The starting design was an antibody Fv modelled against a DUF1858 domain-containing protein from Thermoflexus, with most of its contacts made by VH. The effects on binding described here were inferred by computation, as were the structures, and none was measured.

Target sequence: MIDPEWSIEELMERYPASREILVRYGMWCPVCTLSGLETLADAARVYGVEIERLIREIESKARASS

Starting design: VH: QVQLVQSGAEVKKPGSSVKVSCKASGGISRYSVISWVRQAPGQGLEWMGWILVGDGITNYAQKFQGRVIITADESSNTAYMELNSLKSEDTAVYYCAKLTIISERRGGYVHHPFPDIWGQGTMVTVSS VL: DIVLTQTPLSLPVSLGDQASISCRSSQSLLENYGNLALHWYLQKPGQSPKLLIYKVSNRASGVPDRFSGSGSGTDFTLKISRVEAEDLGVYFCSQFGRTSEQTFGAGTKLELK

This is the structural model for those sequences.
């Protein structure tokens, strides 16, 4: 279960598939040193991305990767 | 200081493939993003795709999806762009560019990528 | 995809003239609270493009202060207060879109009358 209050760094550690999804949404967090300072909820809010959809896409991608 | 040095000019026949290399003299890291952009004679700039080096994550322009393959080799500090099934309209100068990403705070963080360092370009001529 | 429309496509000038180049985006660049930004490049004959202005109004290193950028929403402008011979070439605007695609305007050729 993805927690919206995880840092982006924590999300990427637990769900590596999230990197591709984030960058494809224009969220360049995966390529910067600030990912430990941002939560998933804050990033979704700043970028205007619906967080439930984002979480579903990350979880779906992770399952498809086995 | 980073410089991007591209492979030399190529002359190709229709239906063949070309692979252009882009070597970073200051190195590339797993966090580097290399973009590929082409310019037909007398025309504007056309984005082809980019690669995030460490993960190998790519994003291709829809026009080139299925024909372009972008790869990177972090150990040799080199990115590659391969374009298949060449046609005469693929005659162009092909550029690589390294993105710079600037972050700013707006309640959270906003990240702005842009091509900053450009290679010298590689002329690819496709003719029968 | 975002379309960037530059006007004019050709801008004939005399040295010392003030020049102004427009770039209009098919979508607002303030969507997603400023995650979209507009950049300007100069391509001199036989050379690769070089960064001129990033994030609307910030001059790249070594760019003279006669260059200025402005704009918001869908309308952006690059101004040159006094054109010098080294400023001649093709100017492109550029941005990254919502799905991280790059887009360029068609270019504006700054040339002598």
């Amino acid at each position: 279960m993805i927690d919206p209050e995880w840092s982006i760094e924590e999300l990427m550690e637990r769900y590596p598939a999230s990197r591709e999804i984030l960058v494809r949404y224009g969220m360049w967090c995966p390529v910067c040193t600030l990912s430990g300072l941002e939560t998933l909820a804050d990033a979704a809010r700043v970028y205007g991305v619906e967080i439930e959809r984002l979480i579903r896409e990350i979880e779906s991608k992770a399952r498809a990767s086995s | 200081q980073v410089q991007l040095v591209q492979s030399g000019a190529e002359v190709k026949k229709p239906g063949s493939s070309v692979k252009v290399s882009c070597k970073a003299s200051g190195g590339i890291s797993r966090y580097s993003v290399i973009s590929w952009v082409r310019q037909a004679p007398g025309q504007g700039l056309e984005w082809m795709g980019w690669i995030l080096v460490g993960d190998g994550i790519t994003n291709y322009a829809q026009k080139f999806q299925g024909r372009v393959i972008i790869t990177a080799d972090e150990s040799s500090n080199t990115a590659y762009m391969e374009l298949n099934s060449l046609k005469s309209e693929d005659t162009a100068v092909y550029y690589c560019a390294k993105l710079t990403i600037i972050s700013e705070r707006r309640g959270g963080y906003v990240h702005h990528p842009f091509p900053d360092i450009w290679g010298q370009g590689t002329m690819v001529t496709v003719s029968s | 995809d975002i379309v960037l429309t530059q006007t004019p496509l050709s801008l004939p000038v005399s040295l010392g003239d003030q020049a102004s180049i427009s770039c209009r985006s098919s979508q607002s660049l303030l969507e997603n609270y400023g995650n979209l930004a507009l950049h300007w490049y100069l391509q001199k004959p036989g050379q690769s493009p070089k960064l001129l202005i990033y994030k609307v109004s910030n001059r790249a290193s070594g760019v003279p202060d006669r260059f200025s950028g402005s704009g918001s929403g869908t309308d952006f402008t690059l101004k040159i207060s006094r054109v010098e011979a080294e400023d001649l070439g093709v100017y492109f605007c550029s941005q990254f879109g919502r799905t991280s695609e790059q887009t360029f305007g068609a270019g504006t050729k700054l040339e002598l009358k």

Residues are numbered sequentially along each chain, and those without a VH or VL label belong to the target. The Fv gathered around Trp28, in a target loop, touching it with VH Val33, Trp50, Leu99, His111 and Pro113 and with VL Phe96 and Ser100. On one side, CDR-H2 met the helix bearing Arg19, Glu20, Val23 and Arg24. On the other, CDR-H3 reached Leu34, Leu37, Glu38 and Tyr47, while CDR-L1 touched Val46. This design was the first incumbent, the running best against which each new design was judged.

The first substitution, VH Tyr31 to Trp in CDR-H1, was computed to be neutral. The tyrosine had only grazed Pro30 and Val31, and the larger indole packed against both. That extra contact brought no predicted gain, so the tyrosine stayed.

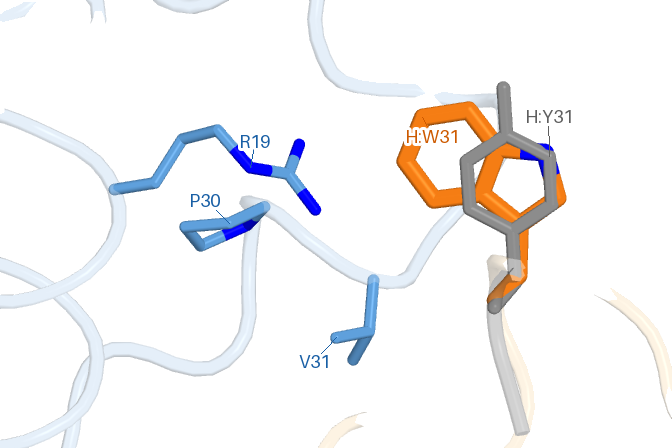
VH Tyr31 to Trp near Arg19, Pro30 and Val31, with the old side chain gray, the new one orange and target residues blue. The close-ups each come from a single predicted structure, whose polar contacts are dashed; the discussion ignores those that don't recur across predictions.

Changing VL Arg98 to Lys in CDR-L3 also made no appreciable computed difference. The arginine had brushed Arg24, Tyr25 and Gly26, while the lysine formed a backbone-to-backbone hydrogen bond with Gly26. Such a bond needs no particular side chain, and the positive charge was the same. The incumbent stood.

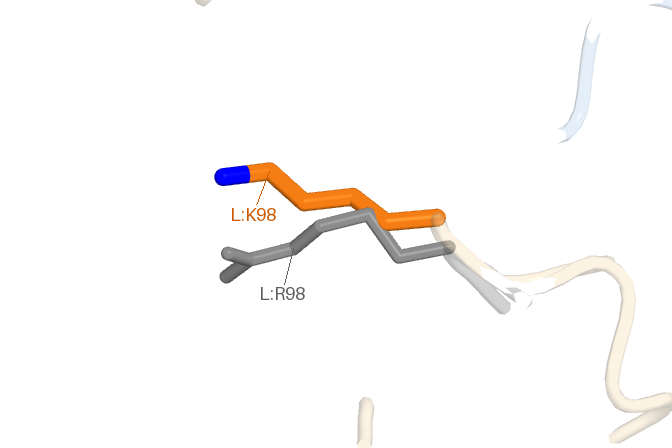
VL Arg98 to Lys, with no target residue near enough to be drawn.

VH His111 to Ile was computed to be unfavorable. This CDR-H3 histidine had packed against Trp28, Cys29, Cys32 and Tyr47, hydrogen bonded to Glu38, and used its backbone to bond with Tyr47. With isoleucine, the complex could not be modelled with confidence. A branched aliphatic group is probably a poor replacement for a flat ring that can both pack and hydrogen bond.

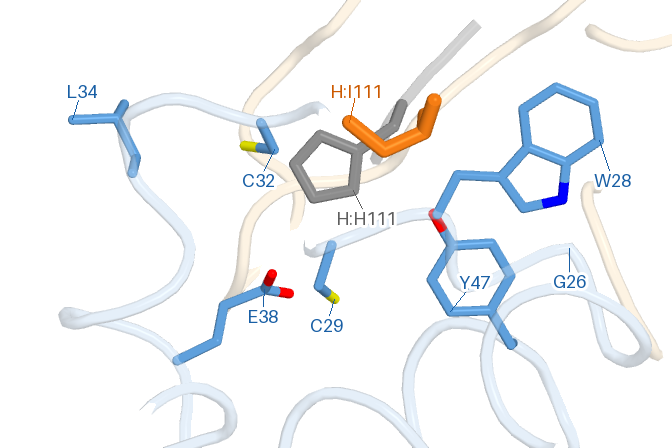
VH His111 to Ile among Trp28, Cys29, Cys32, Glu38 and Tyr47.

Two positions along, VH Pro113 to Tyr was likewise computed to be unfavorable. Proline had rested against Trp28, and the tyrosine design had no reliable placement on the target. The substitution may have disturbed both a close fit and the backbone shape that proline imposes on CDR-H3.

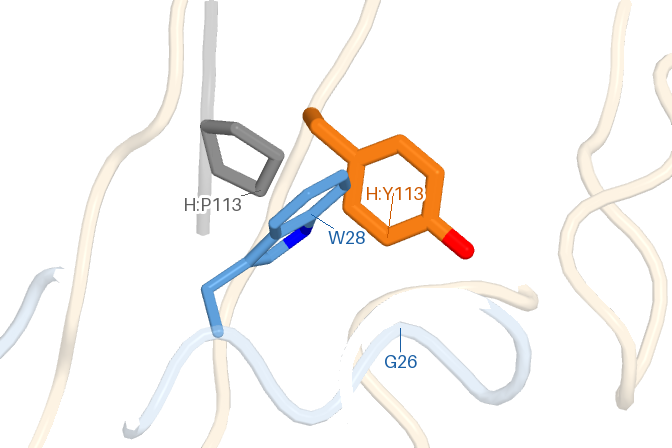
VH Pro113 to Tyr beside Gly26 and Trp28.

For VH Ile101 to Asp, also in CDR-H3, the computed effect was unfavorable. Isoleucine had made a hydrophobic contact with Val31, whereas the aspartate design's binding mode was uncertain. A carboxylate there would plausibly give up water without finding a partner.

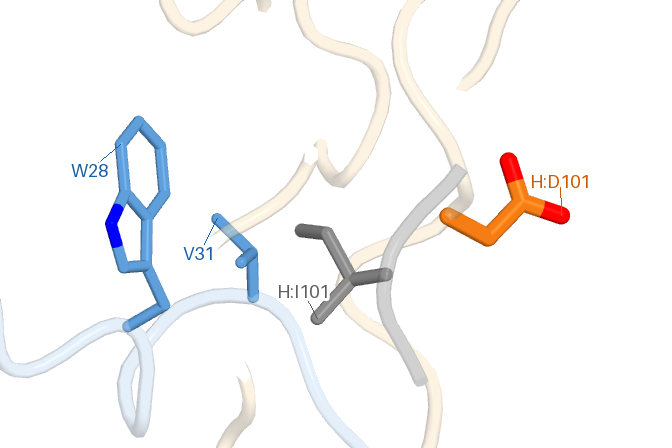
VH Ile101 to Asp near Trp28 and Val31, with the variant laid onto the earlier design's pose.

VL Ser100 to Tyr, in CDR-L3, was computed to be unfavorable too. The serine had hydrogen bonded to the backbone of Val23 and Gly26 while touching Trp28. No dependable model emerged with tyrosine, whose hydroxyl sits at the far end of a bulky ring and probably could not make the same short-range bonds.

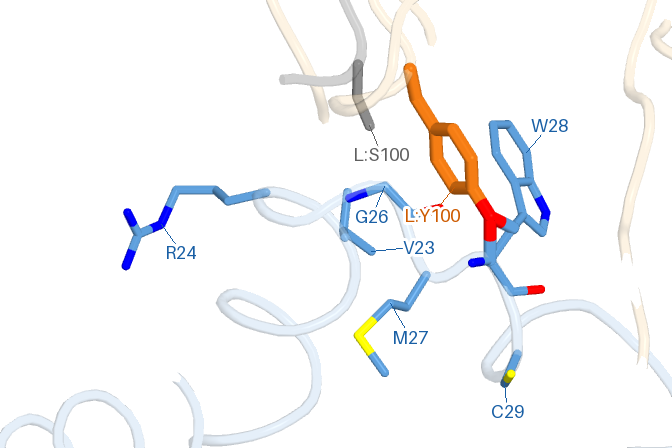
VL Ser100 to Tyr near Val23, Arg24, Gly26 and Trp28.

Replacing VH Ile57 with Lys in CDR-H2 was computed to be strongly unfavorable. Isoleucine had lain against Arg19 and Glu20, and with lysine the Fv could no longer be placed confidently. Charged residues still offer nonpolar carbon to pack against, which isoleucine probably exploited. Lysine would also bring a positive charge close to Arg19 and Arg24.

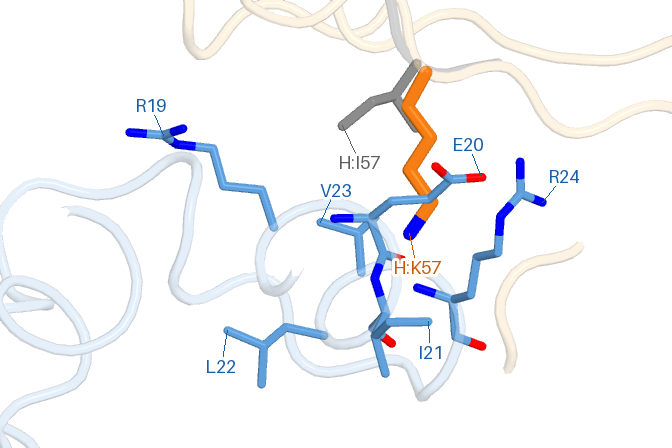
VH Ile57 to Lys near Arg19, Glu20, Val23 and Arg24, with the variant laid onto the earlier design's pose.

Back in CDR-H1, VH Tyr31 to Ser was computed to be favorable, and this design became the incumbent. Where tyrosine had skimmed Pro30 and Val31, serine skimmed only Val31, so the contacts do not explain the gain. Together with the neutral tryptophan, the result suggested that this position had no need of a ring.

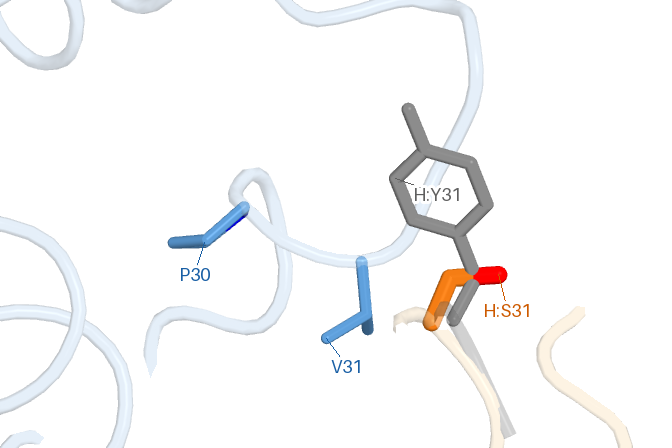
VH Tyr31 to Ser beside Pro30 and Val31.

On the new incumbent, VH Asp55 to Trp in CDR-H2 was computed to be unfavorable. Aspartate had both packed against Arg19 and formed a salt bridge with it. Tryptophan kept only the packing, and VL Ser100 lost its contact with Trp28. An aromatic face apparently could not stand in for the complementary charge.

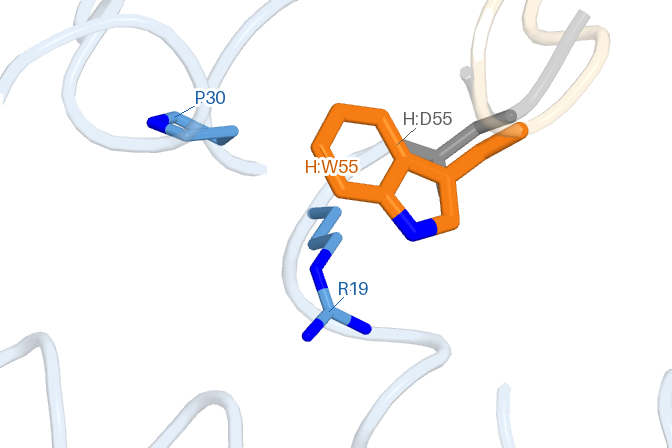
VH Asp55 to Trp beside Arg19 and Pro30.

The computed outcome of VH Tyr109 to Arg, in CDR-H3, was unfavorable. Tyrosine had packed against Leu34, Leu37 and Glu38. Arginine lost Leu37 but added a salt bridge to Glu38, and the backbone of VH Gly107 gained a hydrogen bond to Arg45. The new polar contacts may not have repaid the cost of putting a long, charged side chain against a partly hydrophobic patch.

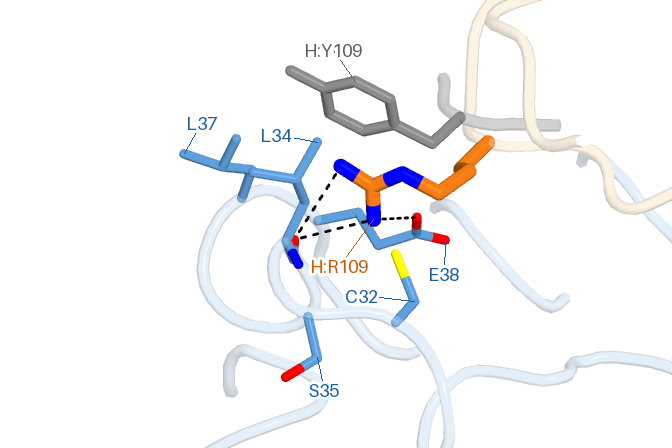
VH Tyr109 to Arg near Leu34, Leu37 and Glu38.

VL Thr99 to Tyr was computed to be favorable and was carried forward. This CDR-L3 threonine had hardly reached Arg24, but tyrosine packed against Tyr25, an aromatic pairing that plausibly drove the gain. The rest of the interface shifted as well. VH His111 picked up Met27 and VL Ser100 picked up Arg24, while VH Ile101 left Val31, VL Phe96 left Trp28, and VH His111 lost its hydrogen bond to Glu38.

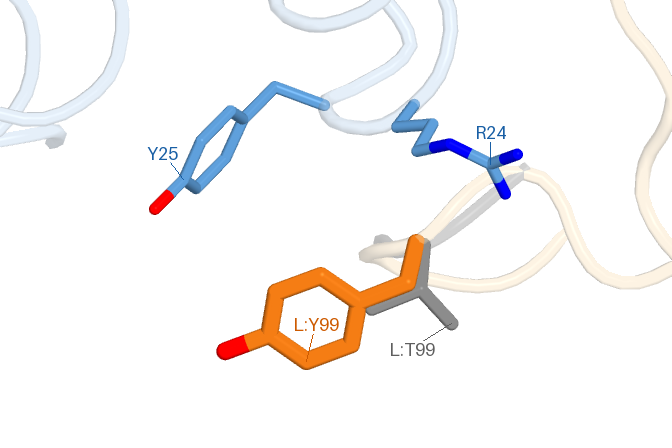
VL Thr99 to Tyr beside Arg24 and Tyr25.

In CDR-H3, VH Gly108 to Trp was computed to be unfavorable. Glycine had made only glancing contact with Arg45 and Val46, whereas tryptophan packed against Glu38, Asp42 and Val46, and VH His111 traded Met27 for Cys32. Covering two acidic residues may have been costly, or the loop may have needed glycine's backbone freedom.

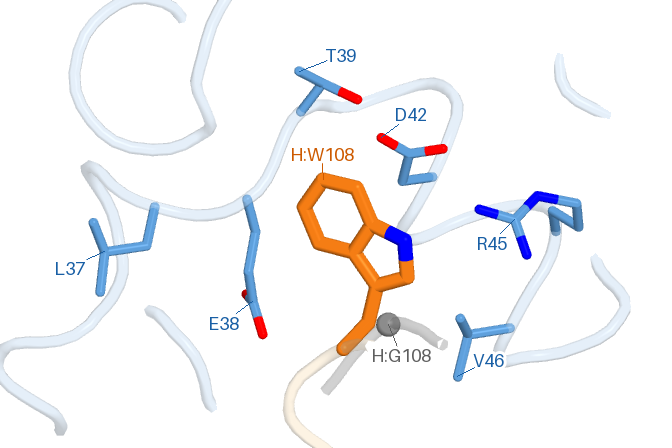
VH Gly108 to Trp near Glu38, Asp42, Arg45 and Val46.

VH Pro113 to Asn was computed to be strongly unfavorable. The contacts do little to explain this: asparagine still touched Trp28, VL Phe96 returned to it, and VH His111 regained its bond to Glu38 while losing Met27. With both a large and a small replacement faring badly, proline's rigid, nonpolar ring seemed to matter in itself.

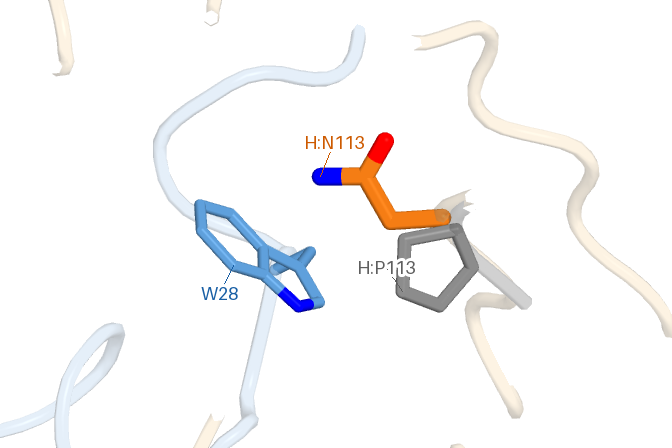
VH Pro113 to Asn beside Trp28.

With VH Arg30 to Ala in CDR-H1, the computed effect was negligible, and the incumbent remained. The arginine had been near the like-charged Arg19 at the start, but by now it had no consistent target contact, and neither did alanine. VH His111 recovered its hydrogen bond to Glu38, again without a predicted benefit.

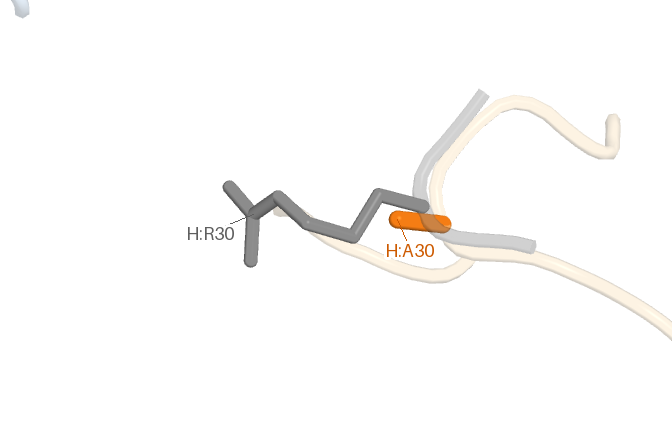
VH Arg30 to Ala, with no target residue within drawing range.

VH Tyr109 to Val was computed to be favorable, giving a new incumbent. Valine kept the packing against Leu34 and Glu38, gave up Leu37, and added a hydrogen bond from its backbone to Glu38. Elsewhere, VH Arg105 took up Leu37, VH Ser103 met Cys32, and VH His111 bonded to the backbone of Trp28. Unlike arginine, a compact hydrophobic side chain may have let CDR-H3 settle closer to the target.

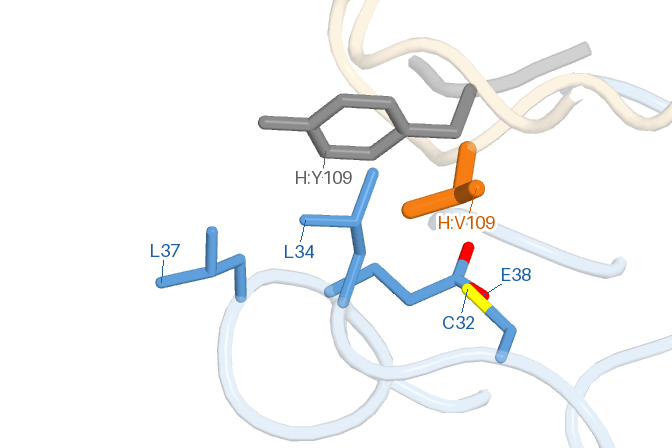
VH Tyr109 to Val near Cys32, Leu34, Leu37 and Glu38.

Enlarging VH Ser103 to Tyr in the same loop was computed to be unfavorable. Tyrosine retained the contact with Cys32 and added a hydrogen bond to the backbone of Val31. However, VH Ile57 lost a contact with Val23, and VH His111 exchanged its packing against Tyr47 for a hydrogen bond. The ring may have nudged the Fv out of its best fit.

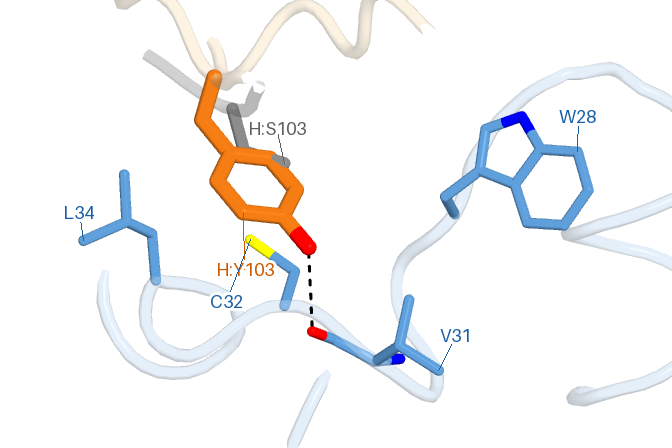
VH Ser103 to Tyr near Trp28, Val31, Cys32 and Leu34.

At the same position, VH Ser103 to Asp was computed to be roughly neutral and was not kept. Aspartate packed against Cys32 as serine had, although VH Ile57 lost Val23 and VL Ser100 lost Arg24. Size seemed to matter more than charge here.

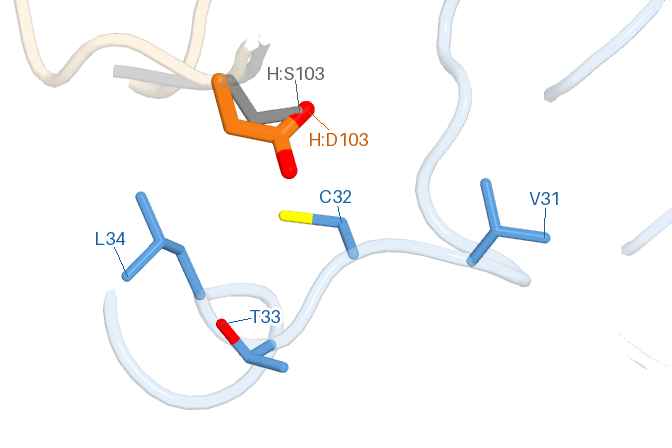
VH Ser103 to Asp near Val31, Cys32, Thr33 and Leu34.

VH Arg106 to Gln, also in CDR-H3, left the computed outcome essentially unchanged. Arginine had only brushed Val46, and glutamine made no lasting contact, consistent with a position that contributed little. The incumbent was retained.

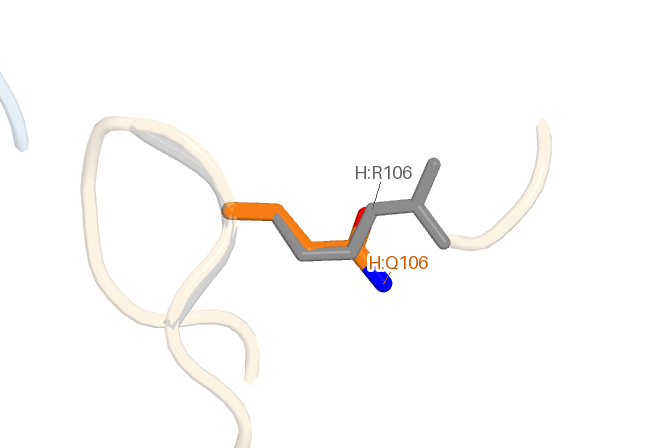
VH Arg106 to Gln, with no target residue close enough to appear.

The best design overall thus carried three substitutions: VH Tyr31 to Ser, VL Thr99 to Tyr and VH Tyr109 to Val. It was computed to be far more favorable than the start, and its interface was modelled with confidence.

Final design: VH: QVQLVQSGAEVKKPGSSVKVSCKASGGISRSSVISWVRQAPGQGLEWMGWILVGDGITNYAQKFQGRVIITADESSNTAYMELNSLKSEDTAVYYCAKLTIISERRGGVVHHPFPDIWGQGTMVTVSS VL: DIVLTQTPLSLPVSLGDQASISCRSSQSLLENYGNLALHWYLQKPGQSPKLLIYKVSNRASGVPDRFSGSGSGTDFTLKISRVEAEDLGVYFCSQFGRYSEQTFGAGTKLELK

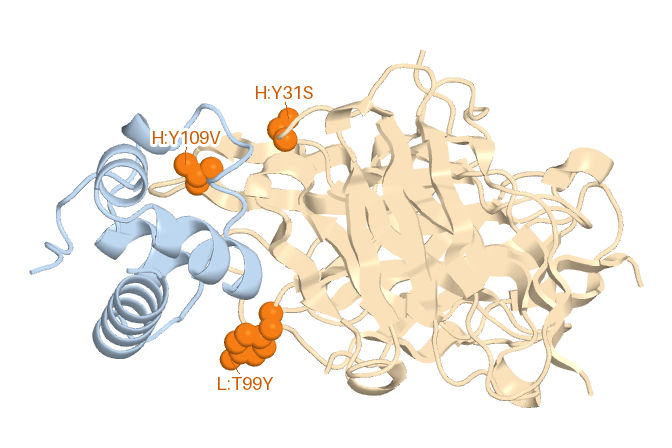
The whole final complex, with the target pale blue, the Fv pale orange and the side chains that differ from the start as orange spheres.

For this target, the predictions favor a close enclosure of Trp28 and its loop, with histidine at VH 111, proline at VH 113 and a hydrophobic residue such as isoleucine at VH 101. Along the neighboring helix, they favor an acid at VH 55 for Arg19, nonpolar packing at VH 57, an aromatic ring at VL 99 for Tyr25, and a small hydrogen-bond donor at VL 100 for the backbone of Val23 and Gly26. Small side chains suit the other contact sites: serine at VH 31, serine or aspartate at VH 103, glycine at VH 108, and valine at VH 109 against Leu34 and Glu38. VH 30, VH 106 and VL 98 appeared indifferent to the replacements tried.

The predictions argue against new charges at VH 57, 101 and 109, and against bulky rings at VH 55, 103, 108 and 113 or VL 100. Added contact alone was a poor guide, since the only enlargement computed to be favorable was the one that reached Tyr25.